# Refining a minibinder against a DUF1007 family protein

The target is a DUF1007 family protein from a Spirochaetales bacterium.

Target sequence: MLAFLLLAFVAQVAWAHPHIWISSKAEVVVKHGTVEGFWATWTFDEMFSTVVTAFPHGADGRFSPQTIHAIRTQDFDNLGNYHYFCWVYWNGARLFPTSVSHFETWLVAGGSKAVYRFFVPIHRRIHPGDELTLAMYDDSYYTQILWAKHQPLTGADGAVVRFRPNPGRAYYGGFVIPVEAHLIWEKAP

Starting binder: MIPDDDMADILKALMKKAAKRGLGPLTNQEFKKLKESEEFQDMTLEDVDNMSDEALAELFARIRR

Structure prediction before any mutation:
């Protein structure tokens, strides 16, 4: 199947529907006073999801391990060139994840929507006052990513969490402002 | 519905006009609301060019609610 389906397919549909749409969630993993990383979960719109539903799957919306590997290598791994649309800052300094792990995918909503889930490593020991900032966006605006309405961020034990627009990081010609999740640990957990 | 090649030109024109009036930029959620608004779906480049400052400000105020 096409190795570049994600990017190529959206171009072919552009005049009937806008770009790819993702509802995103993050689950932050804190263990032994360390931010290990976060799980990103992307739920795609039904139009783009047809790219994923074209792969063989069971009636329960599950793929074989071989099919998950094919989806990963053909559609997902190329996103490494864009840091998987993950904008990660530790105390204001940008981190550049070199890889992500545990890629999983399945279908939900009666098989009409595809979900991707993957782990983004951070590995930072928490000291009082430390801040993690997360945003998910494609700065070309070809893929639109919004925080999910329900529980967009979980697992941030010990942090005060705030969602804030950041005009200083406007993208897409300066027209669009990302909404960032800011996690601040006032005490070491 | 706006064809995609016209949509990008219309968005750029609208956002440039809004920026000159101190109304932009928008958050990604607000930008989605703009693209999905009834006003935008039928908008042409001529509509953007002719849009009054009051109409533009009202549109952006609705989106930001």
């Amino acid at each position: 199947m096409l190795a570049f389906l994600l990017l190529a397919f959206v171009a072919q549909v552009a005049w009937a529907h806008p770009h790819i749409w993702i509802s995103s969630k993050a689950e932050v993993v804190v263990k032994h006073g360390t931010v290990e990383g976060f799980w990103a979960t992307w739920t795609f719109d039904e139009m783009f999801s047809t790219v994923v539903t074209a792969f063989p799957h069971g009636a329960d919306g599950r793929f074989s391990p071989q099919t998950i590997h094919a989806i990963r290598t053909q559609d997902f791994d190329n996103l490494g060139n864009y840091h998987y649309f993950c904008w990660v800052y530790w105390n204001g300094a940008r981190l550049f994840p070199t890889s992500v792990s545990h890629f999983e995918t399945w279908l939900v909503a009666g098989g009409s929507k595809a979900v991707y889930r993957f782990f983004v490593p951070i590995h930072r020991r928490i000291h009082p006052g430390d801040e993690l900032t997360l945003a998910m966006y494609d700065d070309s605006y070809y893929t639109q990513i919004l925080w999910a309405k329900h529980q967009p961020l979980t697992g941030a034990d010990g942090a005060v969490v705030r969602f804030r627009p950041n005009p200083g990081r406007a993208y897409y010609g300066g027209f669009v402002i990302p909404v960032e999740a800011h996690l601040i640990w006032e005490k070491a957990p | 519905m706006i064809p995609d090649d016209d949509m990008a030109d219309i968005l750029k024109a609208l956002m440039k006009k809004a920026a000159k009036r101190g109304l932009g930029p928008l958050t990604n959620q607000e930008f989605k609301k703009l693209k999905e608004s009834e006003e935008f779906q039928d908008m042409t480049l001529e509509d953007v060019d002719n849009m009054s400052d009051e109409a533009l400000a009202e549109l952006f105020a609705r989106i930001r609610r």

Every structure here, and every gain, loss or tie in binding, is a computational estimate rather than a measurement.

## The binder's N-terminus and second helix

Step 1 makes the change I2K near the binder's N-terminus. The starting design, which is the first template, has no reliable placement on the target, so Ile2 has no known partners. Computed binding stays about level. The variant cannot be placed either, and the template is kept.

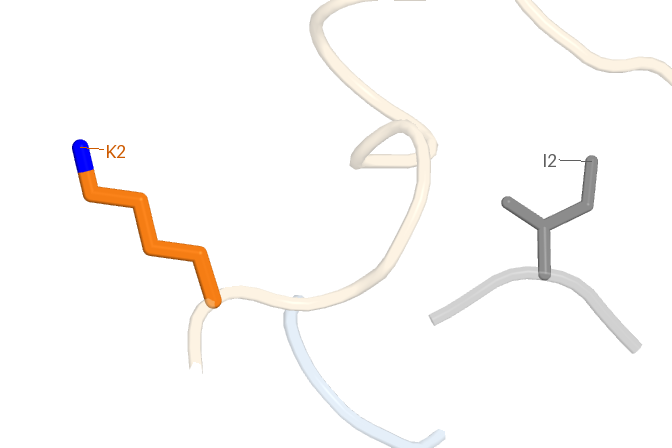
I2K, with the old binder overlaid on the new pose and no target residue near enough to draw; close-ups show old side chains in gray, new ones in orange and target residues in blue. The close-ups each come from a single predicted structure, whose polar contacts are dashed; the text counts only contacts that most of the models share.

Step 2 combines P25W/K32H, at a loop proline and a second-helix lysine, both without assignable contacts. This design ranks worse and is dropped. Its position remains uncertain, so contacts cannot explain the loss.

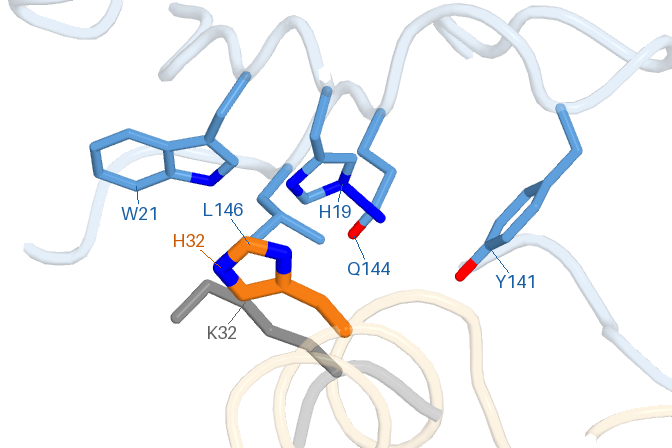
K32H near target His19, Trp21 and Leu146.

Step 3 applies N28Q/K35H/Q41K to the same unplaced binder, altering two second-helix residues and a later loop. The modelled interaction gets stronger, and this becomes the template.

A defined pose now appears. Binder Gln28 hydrogen-bonds to target Tyr171 and the backbone of Ile145 and Val179, while its own backbone pairs with target Ile177. Binder His35 hydrogen-bonds to target His19 and rests against Trp21, and binder Lys41 finds no lasting partner. Glutamine may reach backbone groups that the shorter asparagine cannot, though the three changes share the credit.

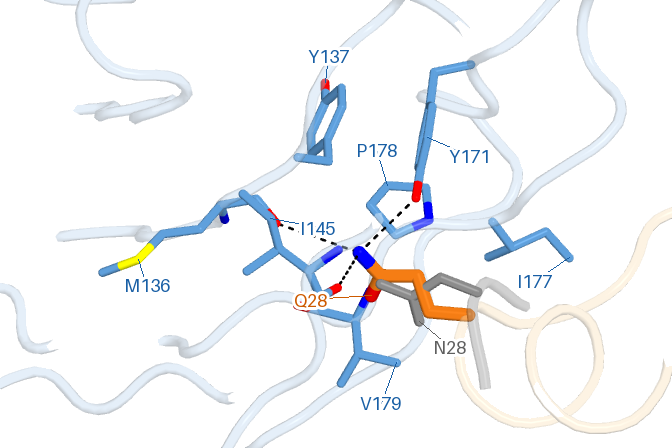
N28Q among target Ile145, Tyr171, Ile177 and Val179.

## Around the target's 171–179 segment

Step 4 is L26D/F31L. The backbone of binder Leu26, in the loop before the second helix, pairs with target Phe175 and Ile177, and binder Phe31 lies against target Gln144, Tyr172 and Val176. Computed binding drops sharply, and no dependable pose remains. A charge beside nonpolar groups or a poorer fit at position 31 could be responsible.

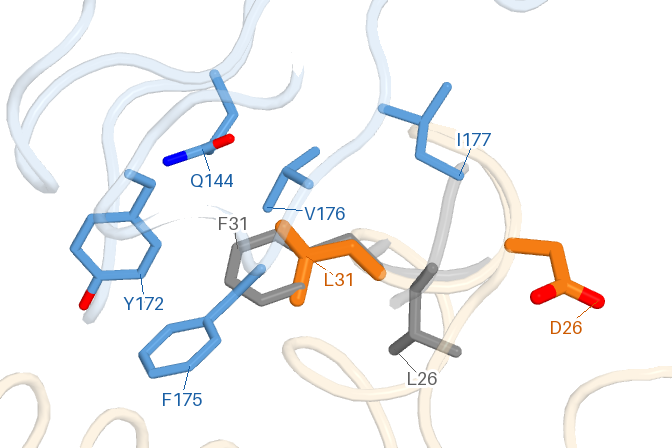
F31L and L26D overlaid on the template's pose, near target Tyr172, Phe175, Val176 and Ile177.

Step 5 tests Q28F alone, replacing the binder glutamine that bonds to the target's backbone and Tyr171. The variant is expected to be a much weaker binder and cannot be placed. Phenylalanine is bulkier and lacks the amide's hydrogen bonds, which suggests that this site needs a slim, polar side chain.

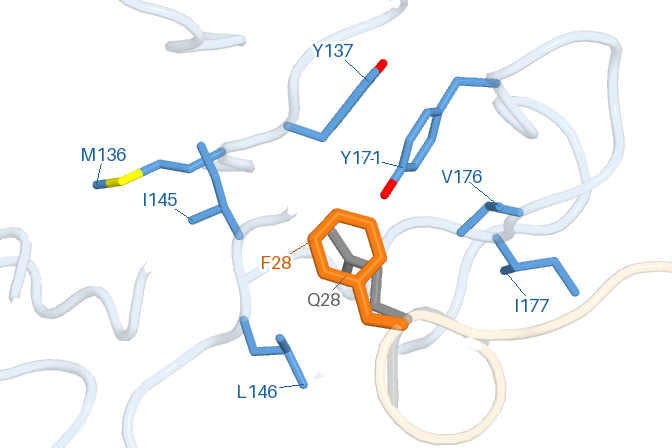
Q28F overlaid on the template's pose, among target Met136, Ile145 and Tyr171.

Step 6 introduces K16S/L26F/F31R. Binder Lys16, in the first helix, only grazes target Phe175, while Leu26 supplies the backbone pairing and Phe31 the packing by target Val176. The design ranks far worse, and its pose is lost. Arginine's charge on a largely nonpolar patch is one plausible cause.

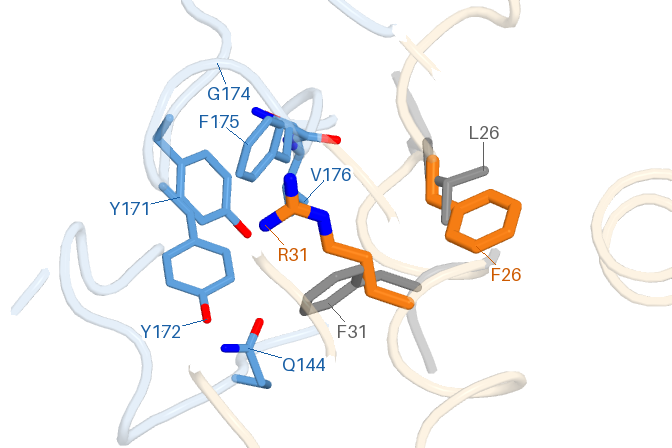
F31R and L26F overlaid on the template's pose, near target Tyr172, Phe175 and Val176.

In step 7, T27V/H35L, binder Thr27 starts out brushing target Val176 and Ile177, and binder His35 engages target His19 and Trp21. The modelled interaction becomes much weaker, with no settled position. Both changes remove polar groups. Losing the histidine's hydrogen bond may matter, as may losing a threonine of the kind that often caps a helix.

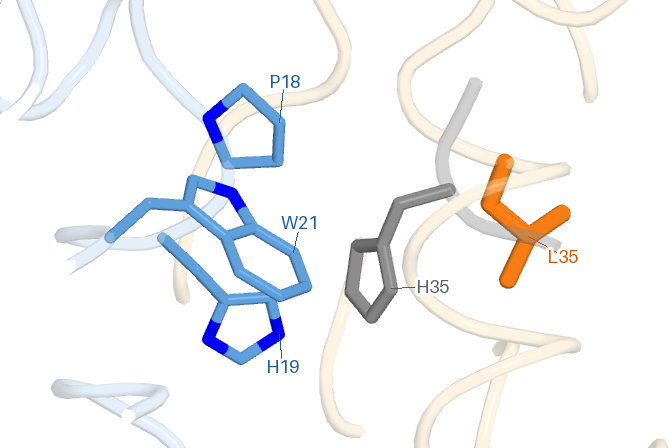
H35L overlaid on the template's pose, beside target Pro18, His19 and Trp21.

Step 8, L26I/T27Q/K32M, alters the same two binder loop residues beside target Ile177, plus Lys32, which lies against target Trp21 and Leu146. Computed binding falls steeply, and the placement becomes unreliable. The new side chains might distort the loop's backbone pairing, but their effects cannot be separated.

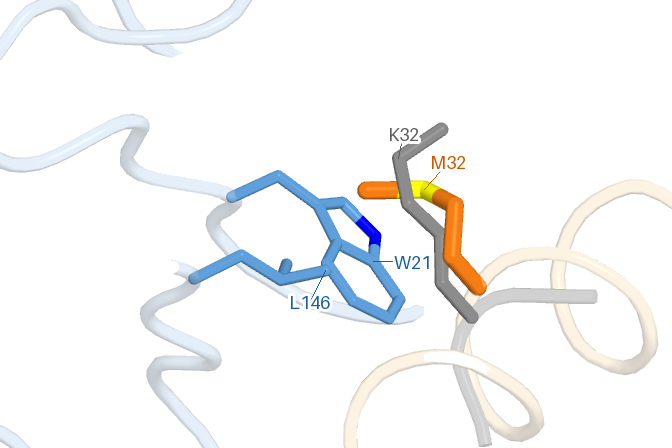
K32M overlaid on the template's pose, beside target Trp21 and Leu146.

Step 9 pairs M7N/L26D. Binder Met7, in the first helix, touches target Pro18 and His19, and Leu26 again provides the backbone pairing. The result ranks far worse and has no clear pose. Although position 26 bonds through its backbone, leucine may help hold the loop in shape. That remains an inference, because it is never changed alone.

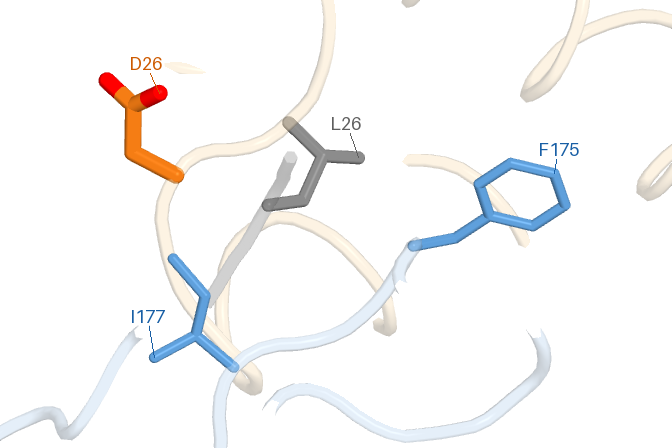
L26D overlaid on the template's pose, beside target Phe175 and Ile177.

## The two helices and the target's aromatic residues

Step 10 makes the single change F31M, where the binder's ring meets target Gln144, Tyr172 and Val176. Computed binding goes up greatly, and the variant takes over as the template.

Binder Met31 keeps Val176 and reaches target Tyr141. The first helix gains contacts too, with binder Leu11 on target Tyr141 and binder Lys12 on target Tyr172. Meanwhile binder Gln28 lets go of target Tyr171, and binder His35 loses its hydrogen bond to target His19. A flexible, unbranched, nonpolar chain probably lets the helices settle better than a rigid ring does.

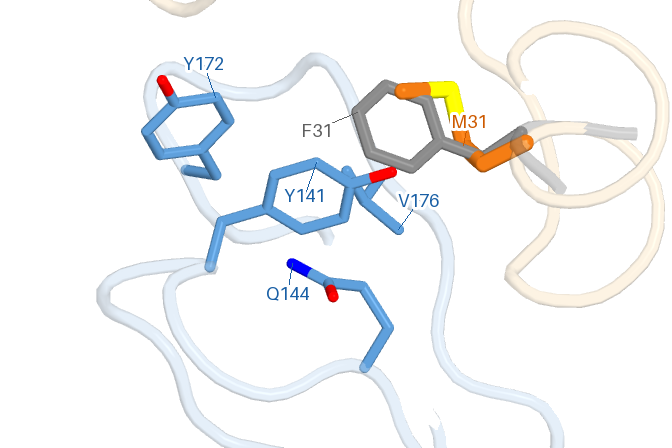
F31M among target Tyr141, Gln144, Tyr172 and Val176.

Step 11 replaces two binder lysines with K12M/K32Q. Lys12 lies on target Tyr172 and Phe175, and Lys32 on target Trp21 and Leu146. This design is expected to be a stronger binder and is carried forward as the template.

Binder Met12 keeps both aromatic partners and adds target Trp15, while binder Gln32 hydrogen-bonds to target Trp21 and stays against Leu146. Binder Ala8 gains target Ala16 and His17, and binder Leu11 gains target Tyr172, although binder His35 leaves Trp21. Methionine plausibly suits the aromatic cluster, and an amide suits tryptophan's ring NH, but neither change is tested alone.

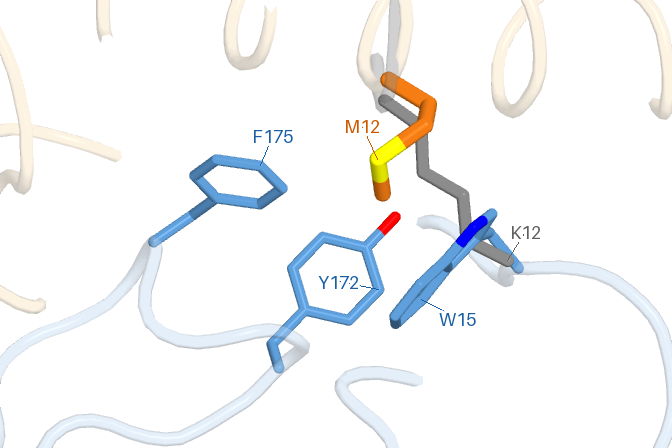
K12M beside target Trp15, Tyr172 and Phe175.

Step 12 tries M15V/Q28Y. Binder Met15 rests on target Phe175, and binder Gln28 now bonds to the backbone of target Met136, Ile145 and Val179. The modelled interaction weakens greatly, leaving no trustworthy pose. As in step 5, a ring probably cannot stand in for the amide, though valine's shorter reach may contribute.

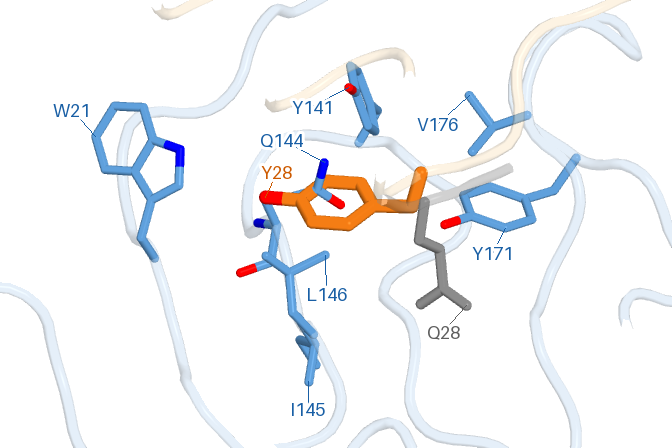
Q28Y overlaid on the template's pose, near target Gln144, Ile145 and Tyr171.

Step 13, M1F/M15R, changes binder Met1, which has no persistent partner, and Met15, which sits on target Phe175. The design ranks far worse, although it keeps a pose.

Binder Phe1 stays free, while Arg15 touches target Phe175 and hydrogen-bonds to the backbone of Gly174. Binder Leu11, Leu26 and Met31 also gain Phe175. However, binder Ala8 loses target Ala16, Met12 loses target Trp15, and Lys16 loses Phe175. The first helix may have shifted unfavorably, so a new hydrogen bond need not signal an improvement.

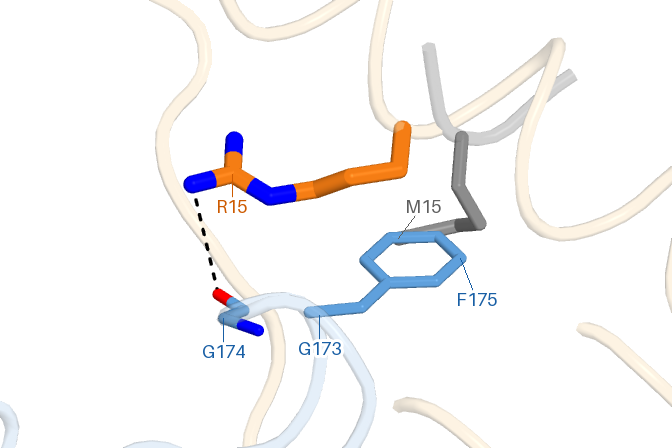
M15R beside target Gly173, Gly174 and Phe175.

Step 14 brings together I2H/M12F/Q28L. Binder Ile2 has no regular contact, Met12 sits among target Trp15, Tyr172 and Phe175, and Gln28 holds the target's backbone. Computed binding goes far down, and the binder can no longer be placed. Leucine's inability to replace glutamine's hydrogen bonds is a likely cause, though the ring at position 12 could also interfere.

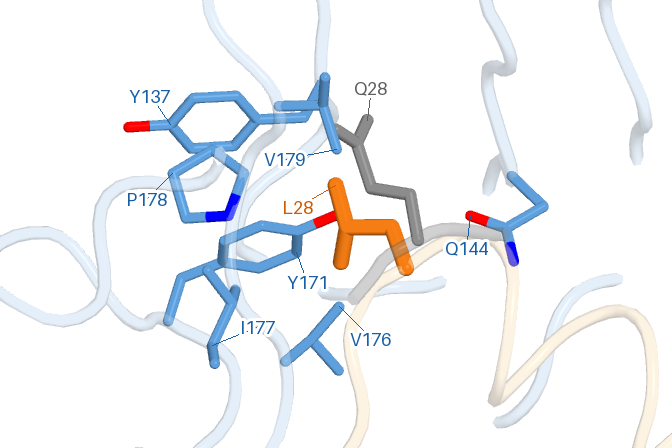
Q28L overlaid on the template's pose, near target Tyr137, Ile177 and Val179.

Step 15 is M31K alone, at the binder residue lying against target Tyr141 and Val176. A much weaker binder is expected, and the pose is lost. Lysine is also long and flexible, so the likely problem is burying its charge.

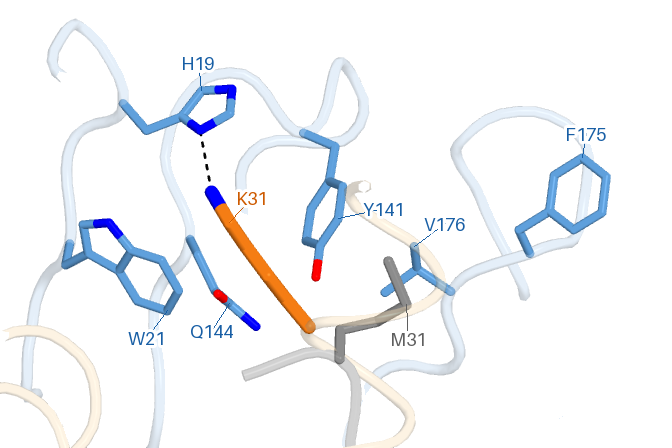
M31K overlaid on the template's pose, near target Tyr141 and Val176.

Step 16, M12G/M31Q/Q32M, replaces the binder's methionine in the aromatic cluster, its methionine by target Val176 and its glutamine bonded to target Trp21. The modelled interaction is far weaker, without a credible placement. Each change could hurt: glycine removes packing and destabilizes helices, glutamine makes position 31 polar, and methionine gives up the amide at position 32.

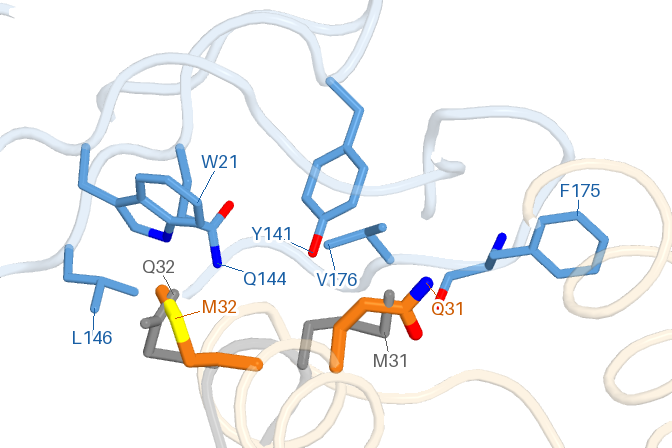
M31Q and Q32M overlaid on the template's pose, near target Trp21, Tyr141, Leu146 and Val176.

Step 17 makes L11M, where the binder's leucine contacts target Tyr141 and Tyr172. Computed binding goes down, so the template stays. Binder Met11 holds neither tyrosine. Binder Met7 moves from target His17 to Ala16, while Ala8 loses target Ala16 and Met12 loses target Trp15. Leucine's compact, branched shape seems to steady this helix better.

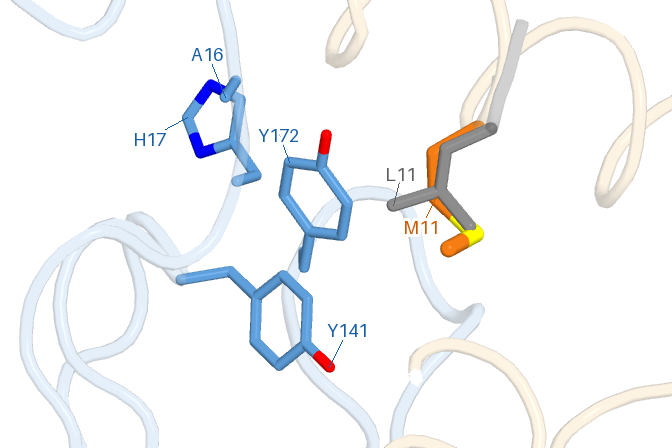
L11M near target Ala16, His17, Tyr141 and Tyr172.

## The whole interface

The best design comes from step 11 and carries K12M/N28Q/F31M/K32Q/K35H/Q41K. It ranks far better than the start, and its interface is predicted with confidence.

Final binder: MIPDDDMADILMALMKKAAKRGLGPLTQQEMQKLHESEEFKDMTLEDVDNMSDEALAELFARIRR

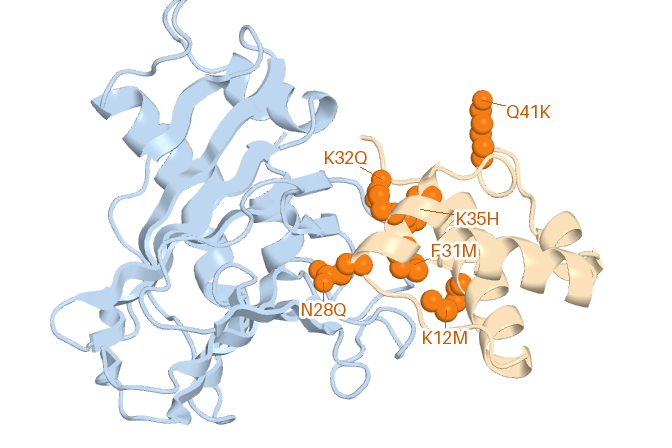
The final complex, with the target in pale blue, the binder in pale orange and side chains that differ from the start as orange spheres.

The predictions favor a binder that pairs its backbone with the target's through Leu26 and Gln28, opposite target Phe175 and Ile177. Position 28 calls for glutamine, whose amide reaches the backbone of target Met136, Ile145 and Val179.

Around this anchor, they favor well-fitted nonpolar side chains: binder Met31 against target Tyr141 and Val176, Leu11 against target Tyr141 and Tyr172, and Met12 and Met15 on the aromatic surface around target Phe175. Polar residues appear to suit the second helix further along, where binder Gln32 bonds to target Trp21 and binder His35 to target Tyr141. Support for positions 12, 15, 26, 32 and 35 comes only from combined changes.

The predictions argue against rings or purely nonpolar residues at position 28, a charge at 31 and methionine at 11. More tentatively, they also disfavor arginine at 15 and replacing the loop residues at 26 and 27.